# Reading a Nanobody Interface on a Strand and Helix

The surface covered here is a strand edge beside a helix, with greasy side chains between them and charged ones around the rim. It belongs to a DUF1292 domain-containing protein from Clostridiaceae, and the binder is a nanobody. Every structure and outcome below is computed, not measured, so real binding may differ.

Target sequence: MKDKIYSFRNENGDLLSYIVKEQLSVNSNDYIIMTPEKNKSKIEVYKYNYDEDNEALELVDDEKTIKMLKTISKVM

Starting nanobody: QVQLQESGGGLVQAGGSLRLSCAASGNILSTDTFGWYRQAPGKEREFVAAINSDGMTAYADSVKGRFTISRDNAKNTVYLQMNSLKPEDTAVYYCASLRKSYWGQGTQVTVSS

Predicted structure:
Amino acid sequence: MKDKIYSFRNENGDLLSYIVKEQLSVNSNDYIIMTPEKNKSKIEVYKYNYDEDNEALELVDDEKTIKMLKTISKVM
Amino acid sequence: QVQLQESGGGLVQAGGSLRLSCAASGNILSTDTFGWYRQAPGKEREFVAAINSDGMTAYADSVKGRFTISRDNAKNTVYLQMNSLKPEDTAVYYCASLRKSYWGQGTQVTVSS
């Protein structure tokens, strides 16, 4: 299976690459679960923000949403 | 011990609808998260939808907007309404009690083009 890669540049101009593991919707919000290419043991969860231009992903810290994702996700 | 029994599967043409039911034996709907998973031949089982005890719902990206999970606590039953069905939705659908890891035996859904 070929991995889907998501890449962006941070404020320092560094290219950060992530392997997309799952895409899920919770209560009408879209989430992407990714692992950094440089640290494949780390699992990160981002929320899509469709009201923003190139800044469409936000780090998720909502406890209820994280708990729900951990319950249903095969990678978390 | 909890038993989960799926029903409502069948053969349907693309664009059609089906409603799956998952009847639970025992009083666990109010305290657990229930999910629907599916498995097509030669593929790993994949997440479809879930509903927790607070009524939060979750969907895989591939079914968002087409499938709706719901629950009826009086009937101790979880439902999956499947609309705008596609051939790629063809699979055995399993109901699960996710925190306690109980699984049903599955119901076949076949969507013809």

Numbering runs sequentially along each chain. In the starting pose, the nanobody's second binding loop (CDR2) lies along the target strand: the backbones of Thr57, Tyr59 and the neighboring framework residue Asp61 pair with those of target Asn27, Ser25 and Gln23. Binder Lys64 forms a salt bridge with target Asp30. Toward the target helix, Thr33 in CDR1, Asn52 in CDR2 and Leu98 in CDR3 touch Met68 or Thr71, while framework Phe47 rests against Leu24 and Ile72.

Each trial mutates the parent sequence, the best design so far. Mutations are kept only if computed binding goes up.

## Trial 1: Ala58His

Ala58 sits in CDR2, its small side chain against target Val26. What happens if it becomes histidine?

With Ala58His, computed binding goes down sharply, and the parent sequence stays. The prediction no longer settles on a reliable placement, so no new contacts can be read. Histidine is larger and more polar than alanine, which probably suits the spot beside Val26 poorly.

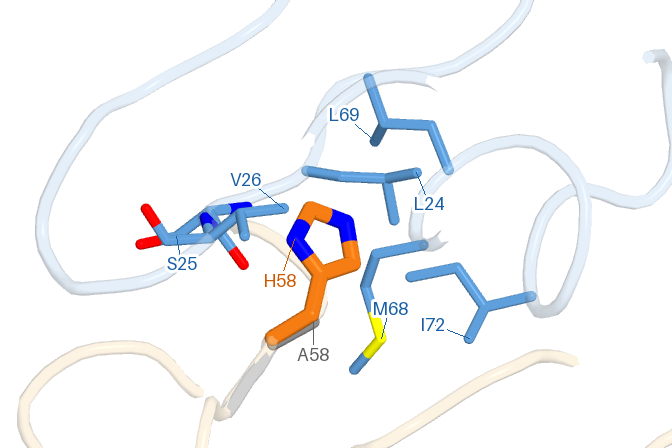
Ala58His laid onto the earlier design's pose, near target Val26, Ser25 and Ile72; old side chain gray, new one orange, target residues blue. Throughout, dashed lines are the polar contacts of just the one model drawn; only those that persist from model to model count as bonds in the text.

## Trial 2: Ala50Leu/Met56Val

Both positions are in CDR2. Ala50 lies at the edge of contact with target Met68 and Ile72; Met56 lies against Asn27 and Lys64. Can the first side chain grow while the second shrinks?

Together, Ala50Leu/Met56Val send computed binding down by a large margin, and neither is kept. The pose is again unreliable. Leucine may crowd the space alanine leaves beside the helix, but the pair cannot show which mutation does the harm.

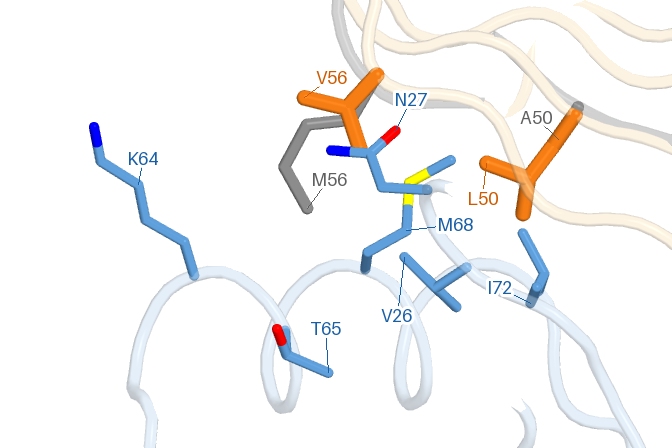
Ala50Leu and Met56Val laid onto the earlier design's pose, with target Asn27, Lys64, Met68 and Ile72.

## Trial 3: Thr57Lys/Tyr59Ile

These CDR2 residues pair through their backbones with target Asn27 and Ser25. Does it matter if their side chains change to lysine and isoleucine?

With Thr57Lys/Tyr59Ile, computed binding goes up, and both mutations enter the parent sequence. The two backbone pairings survive, though Thr57's additional backbone hydrogen bond to Asn27 is lost. Elsewhere, Tyr37 and Arg45 of the binder gain contacts with target Val75, and Phe47 reaches Glu22, while Thr33 lets go of Met68 and Thr71. The contacts do not say which mutation helps.

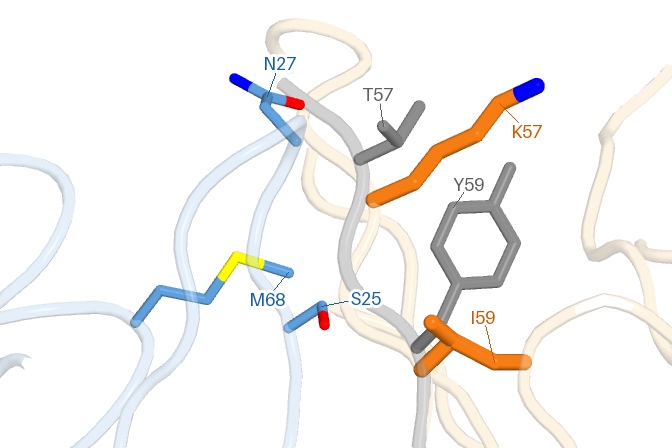
Thr57Lys and Tyr59Ile in CDR2, with target Ser25, Asn27 and Met68.

## Trial 4: Ile51Val

Ile51 in CDR2 only grazes target Met68. What does trimming it to valine do?

Ile51Val leaves computed binding about level, so the parent sequence stands. The faint contact with Met68 is the same before and after. That fits a small change between two greasy side chains at a place that touches little.

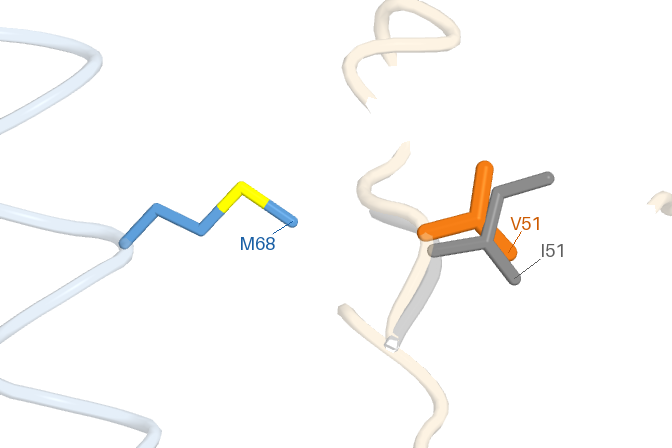
Ile51Val in CDR2, with target Met68.

## Trial 5: Thr33Asp/Leu98Gln

In the present parent, Thr33 of CDR1 has no steady contact, while Leu98 of CDR3 rests on target Thr71, Ile72 and Val75. Can this side of the interface become more polar?

Thr33Asp/Leu98Gln take computed binding down sharply, and the parent sequence is unchanged. No dependable pose remains. Swapping leucine for polar glutamine probably weakens a greasy contact, but the new aspartate may share the blame.

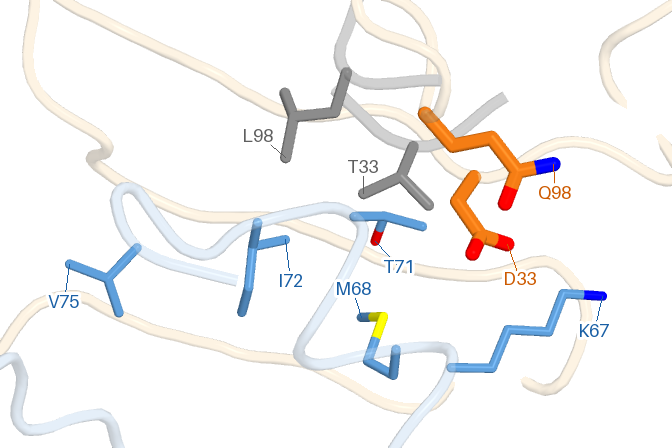
Thr33Asp and Leu98Gln, with target Lys67, Met68, Thr71, Ile72 and Val75.

## Trial 6: Met56Tyr/Ile59Asn

Met56 now lies against target Lys64 and Met68, and Ile59 keeps its backbone pairing with Ser25. What follows from an aromatic ring at the first position and a polar side chain at the second?

For Met56Tyr/Ile59Asn, computed binding goes far down, and the parent sequence holds. The placement is not reliable enough to show what replaces the old contacts. Tyrosine is bulkier than methionine and asparagine more polar than isoleucine; either could be at fault, and the trial cannot separate them.

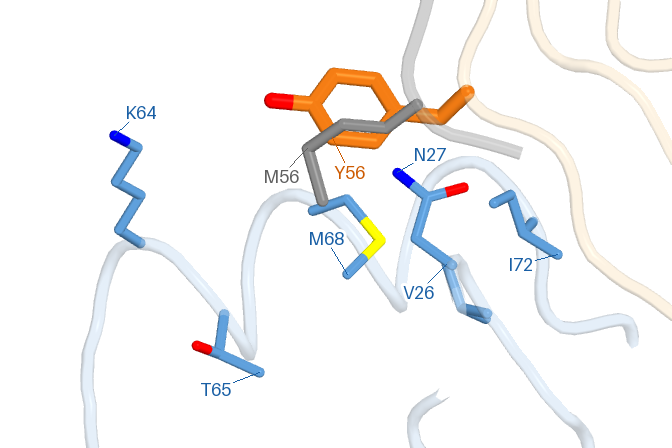
The Met56Tyr mutation, with target Val26, Asn27, Lys64, Met68 and Ile72.

## Trial 7: Asn52Tyr

Asn52 in CDR2 touches target Met68 on the helix. Would a large aromatic side chain do more there?

Asn52Tyr makes computed binding go up, and it joins the parent sequence. The new tyrosine still touches Met68, adds Ile72, and its side chain hydrogen-bonds to the backbone of Met68. Thr33 also regains Thr71, although the contacts with Val75 and Glu22 won earlier disappear. A likely reason for the gain is that tyrosine offers both a broad greasy face and a polar group.

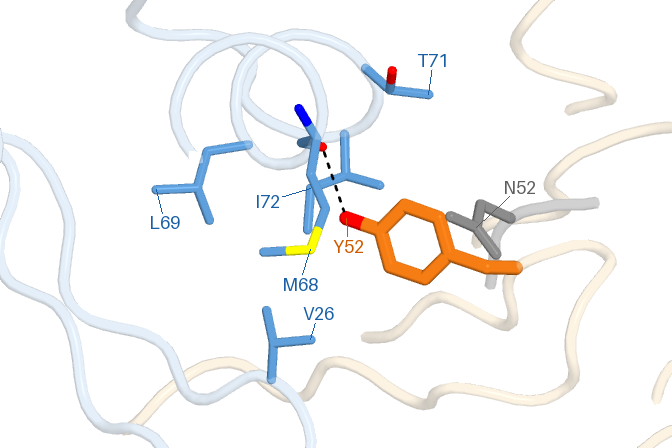
Asn52Tyr in CDR2, with target Met68, Leu69, Thr71 and Ile72.

## Trial 8: Ala50Ile/Tyr52Phe

Ala50 now touches target Ile72, next to the new Tyr52. What if alanine grows to isoleucine while tyrosine gives up its hydroxyl?

Under Ala50Ile/Tyr52Phe, computed binding falls steeply, and the parent sequence remains. No trustworthy pose emerges. Phenylalanine cannot make tyrosine's side-chain hydrogen bond to the Met68 backbone, and isoleucine adds bulk at position 50. Either loss is plausible; the pair leaves them tangled.

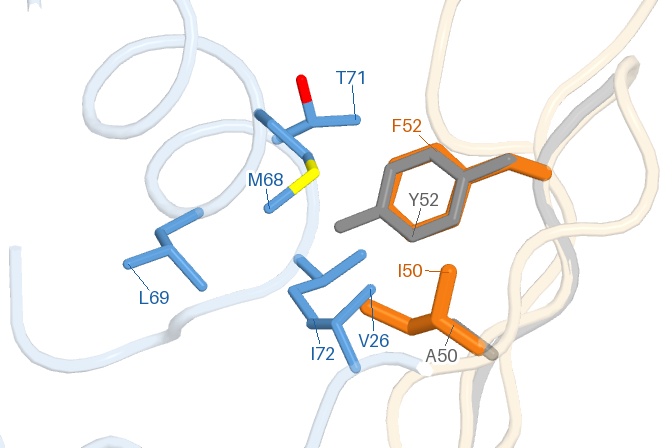
Ala50Ile and Tyr52Phe laid onto the earlier design's pose, with target Met68, Thr71 and Ile72.

## Trial 9: Met56Leu

Met56 now touches target Val26, Asn27 and Met68. Will leucine, another greasy side chain, serve as well?

Met56Leu drives computed binding far down, so methionine stays. The pose becomes unreliable. Both side chains are hydrophobic and similar in size, and the contacts offer no clear explanation for so large a drop.

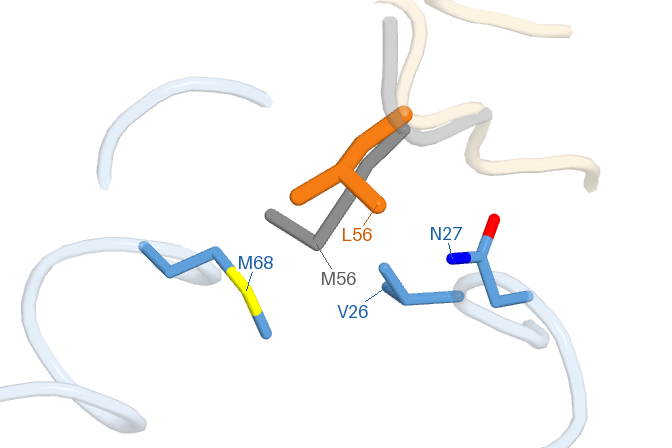
Met56Leu laid onto the earlier design's pose, with target Val26, Asn27 and Met68.

## Trial 10: Leu98Ile

Leu98 of CDR3 meets target Ile72. Does it matter if the same atoms are branched differently, as in isoleucine?

Leu98Ile lowers computed binding greatly, and the parent sequence keeps leucine. The placement is lost here too. Since greasiness barely changes, the shape of the side chain may matter, though the contacts cannot confirm it.

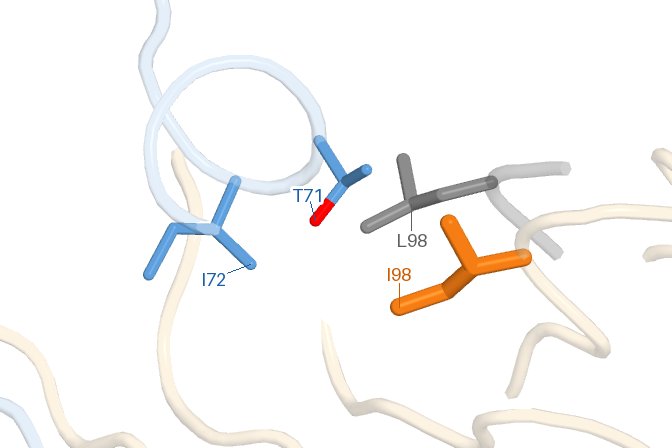
Leu98Ile in CDR3, with target Thr71 and Ile72.

## Trial 11: Met56Ile/Arg99Ser

Met56 bridges target Val26, Asn27 and Met68, while Arg99 of CDR3 has no steady contact. What do isoleucine and serine bring in their places?

With Met56Ile/Arg99Ser, computed binding goes up, and both become part of the parent sequence. Ile56 keeps Asn27 and Met68 but drops Val26, and Ser99 touches nothing steadily. Lys57 also loses an extra backbone hydrogen bond to Asn27. The listed contacts shrink, so they do not explain the gain, nor show which mutation supplies it.

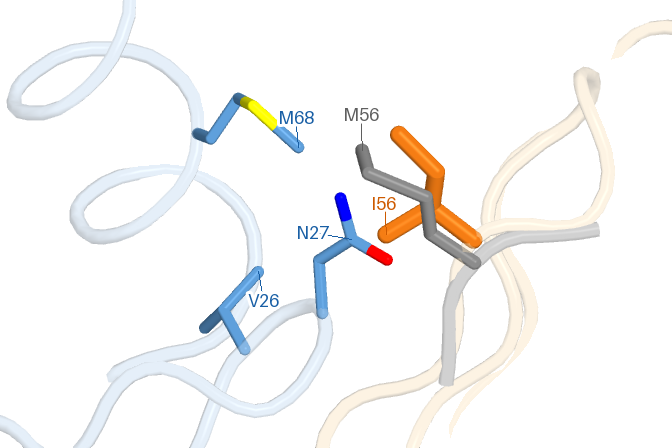
The Met56Ile mutation, with target Val26, Asn27 and Met68.

## Trial 12: Tyr52Asp

Tyr52 holds target Met68 and Ile72. Could a negative charge do better, with target Lys64 nearby?

Tyr52Asp brings computed binding far down, and tyrosine stays. Asp52 does form a salt bridge with target Lys64, as does binder Asp54. But the contacts with Met68 and Ile72 vanish, along with those from Thr33 to Thr71 and Ile56 to Met68. The new charge pairs apparently do not repay the lost greasy contact.

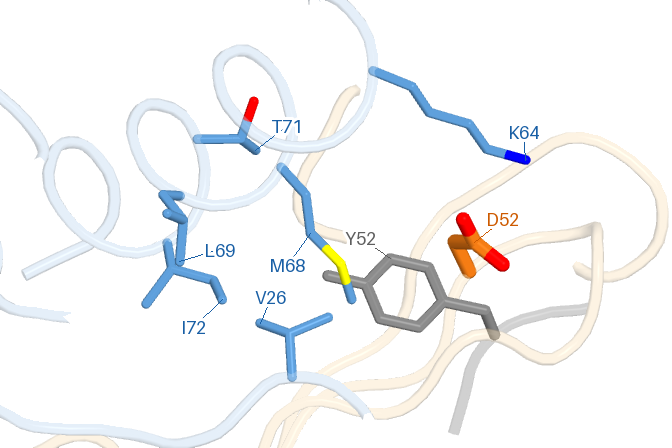
Tyr52Asp in CDR2, with target Lys64, Met68, Thr71 and Ile72.

## Trial 13: Thr33Gln/Lys57Leu

Thr33 touches target Thr71, and Lys57 pairs through its backbone with Asn27. How do a longer polar side chain and a greasy one fare at these positions?

Thr33Gln/Lys57Leu bring a large drop in computed binding, and the parent sequence stays as it is. With no dependable pose, the cause is open: glutamine may be too large beside Thr71, or leucine may suit position 57 poorly.

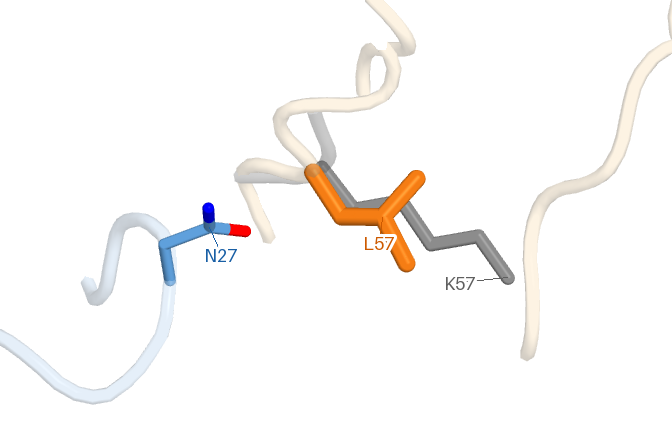
The Lys57Leu mutation, with target Asn27.

## Trial 14: Leu98Tyr

Leu98 touches target Ile72. Tyrosine works at position 52; does it work here?

For Leu98Tyr, computed binding goes down plainly, and leucine is retained. The new side chain touches Thr71 instead of Ile72. Trading a greasy partner for a more polar one may explain the loss.

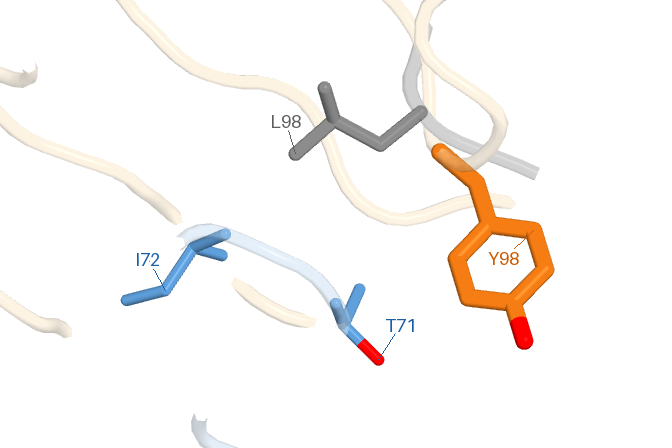
Leu98Tyr in CDR3, with target Thr71 and Ile72.

## Trial 15: Leu98Lys

What if the same leucine becomes a long, positively charged lysine?

Leu98Lys pushes computed binding down sharply, leaving the parent sequence intact. The pose is no longer reliable. A charged group is probably a poor substitute for leucine beside greasy Ile72.

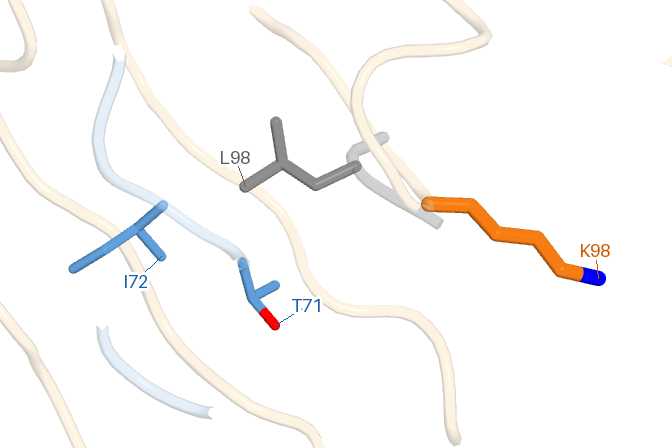
Leu98Lys laid onto the earlier design's pose, with target Thr71 and Ile72.

## Trial 16: Ala50Trp

Ala50 touches target Ile72. Can the largest aromatic side chain fill this place?

Ala50Trp sends computed binding far down, and alanine remains. No reliable placement survives. Tryptophan is much larger than alanine, so crowding is the likely reason.

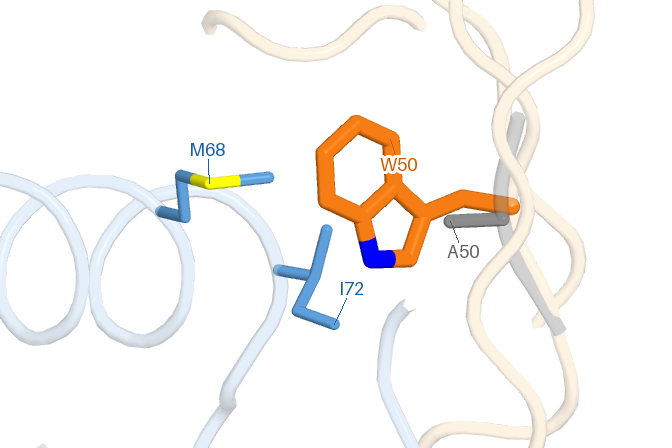
Ala50Trp laid onto the earlier design's pose, with target Met68 and Ile72.

## The best design

The best design is the one reached in trial 11, carrying Asn52Tyr, Met56Ile, Thr57Lys, Tyr59Ile and Arg99Ser. Its computed binding is far above that of the starting nanobody.

Final nanobody: QVQLQESGGGLVQAGGSLRLSCAASGNILSTDTFGWYRQAPGKEREFVAAIYSDGIKAIADSVKGRFTISRDNAKNTVYLQMNSLKPEDTAVYYCASLSKSYWGQGTQVTVSS

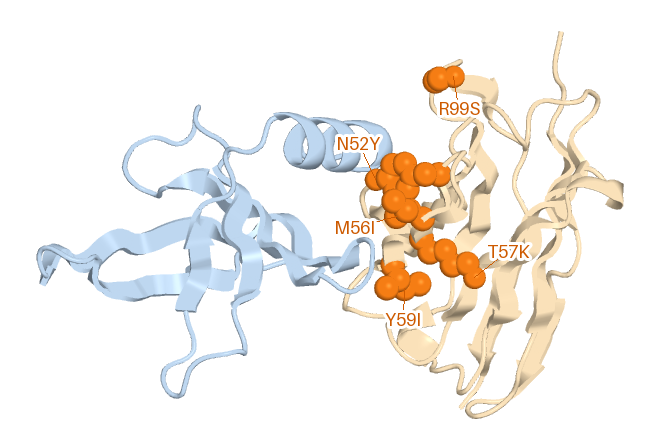
The whole final complex, target pale blue and binder pale orange, with the side chains that differ from the start shown as orange spheres.

## What this target wants from a binder

The predictions favor a CDR2 that runs along the target strand, with backbone pairing from positions 57, 59 and 61 to Asn27, Ser25 and Gln23. Lysine at 57 and isoleucine at 59 are favored as a pair; their separate worth is unknown.

Against the helix, position 52 wants tyrosine, which reaches Met68 and Ile72. Aspartate there loses badly despite its salt bridge, and phenylalanine failed only alongside another mutation. Position 98 wants leucine: isoleucine, tyrosine and lysine each lower computed binding alone, as does glutamine in company.

Small side chains look best at 50 and 58. Tryptophan at 50 and histidine at 58 fail alone, and leucine and isoleucine at 50 fail in pairs. Position 56 is fussy: isoleucine is favored, though it arrived with Ser99, while leucine fails alone. Threonine at 33 is the safer choice, since aspartate and glutamine were tried only in losing pairs.

Framework residues Tyr37, Phe47, Asp61 and Lys64 also carry contacts, including the salt bridge to target Asp30. They were never mutated, so keeping them is prudent rather than proven. Above all, the predictions advise against bulk at 50 and against giving up greasy contact with Met68 and Ile72 for charge.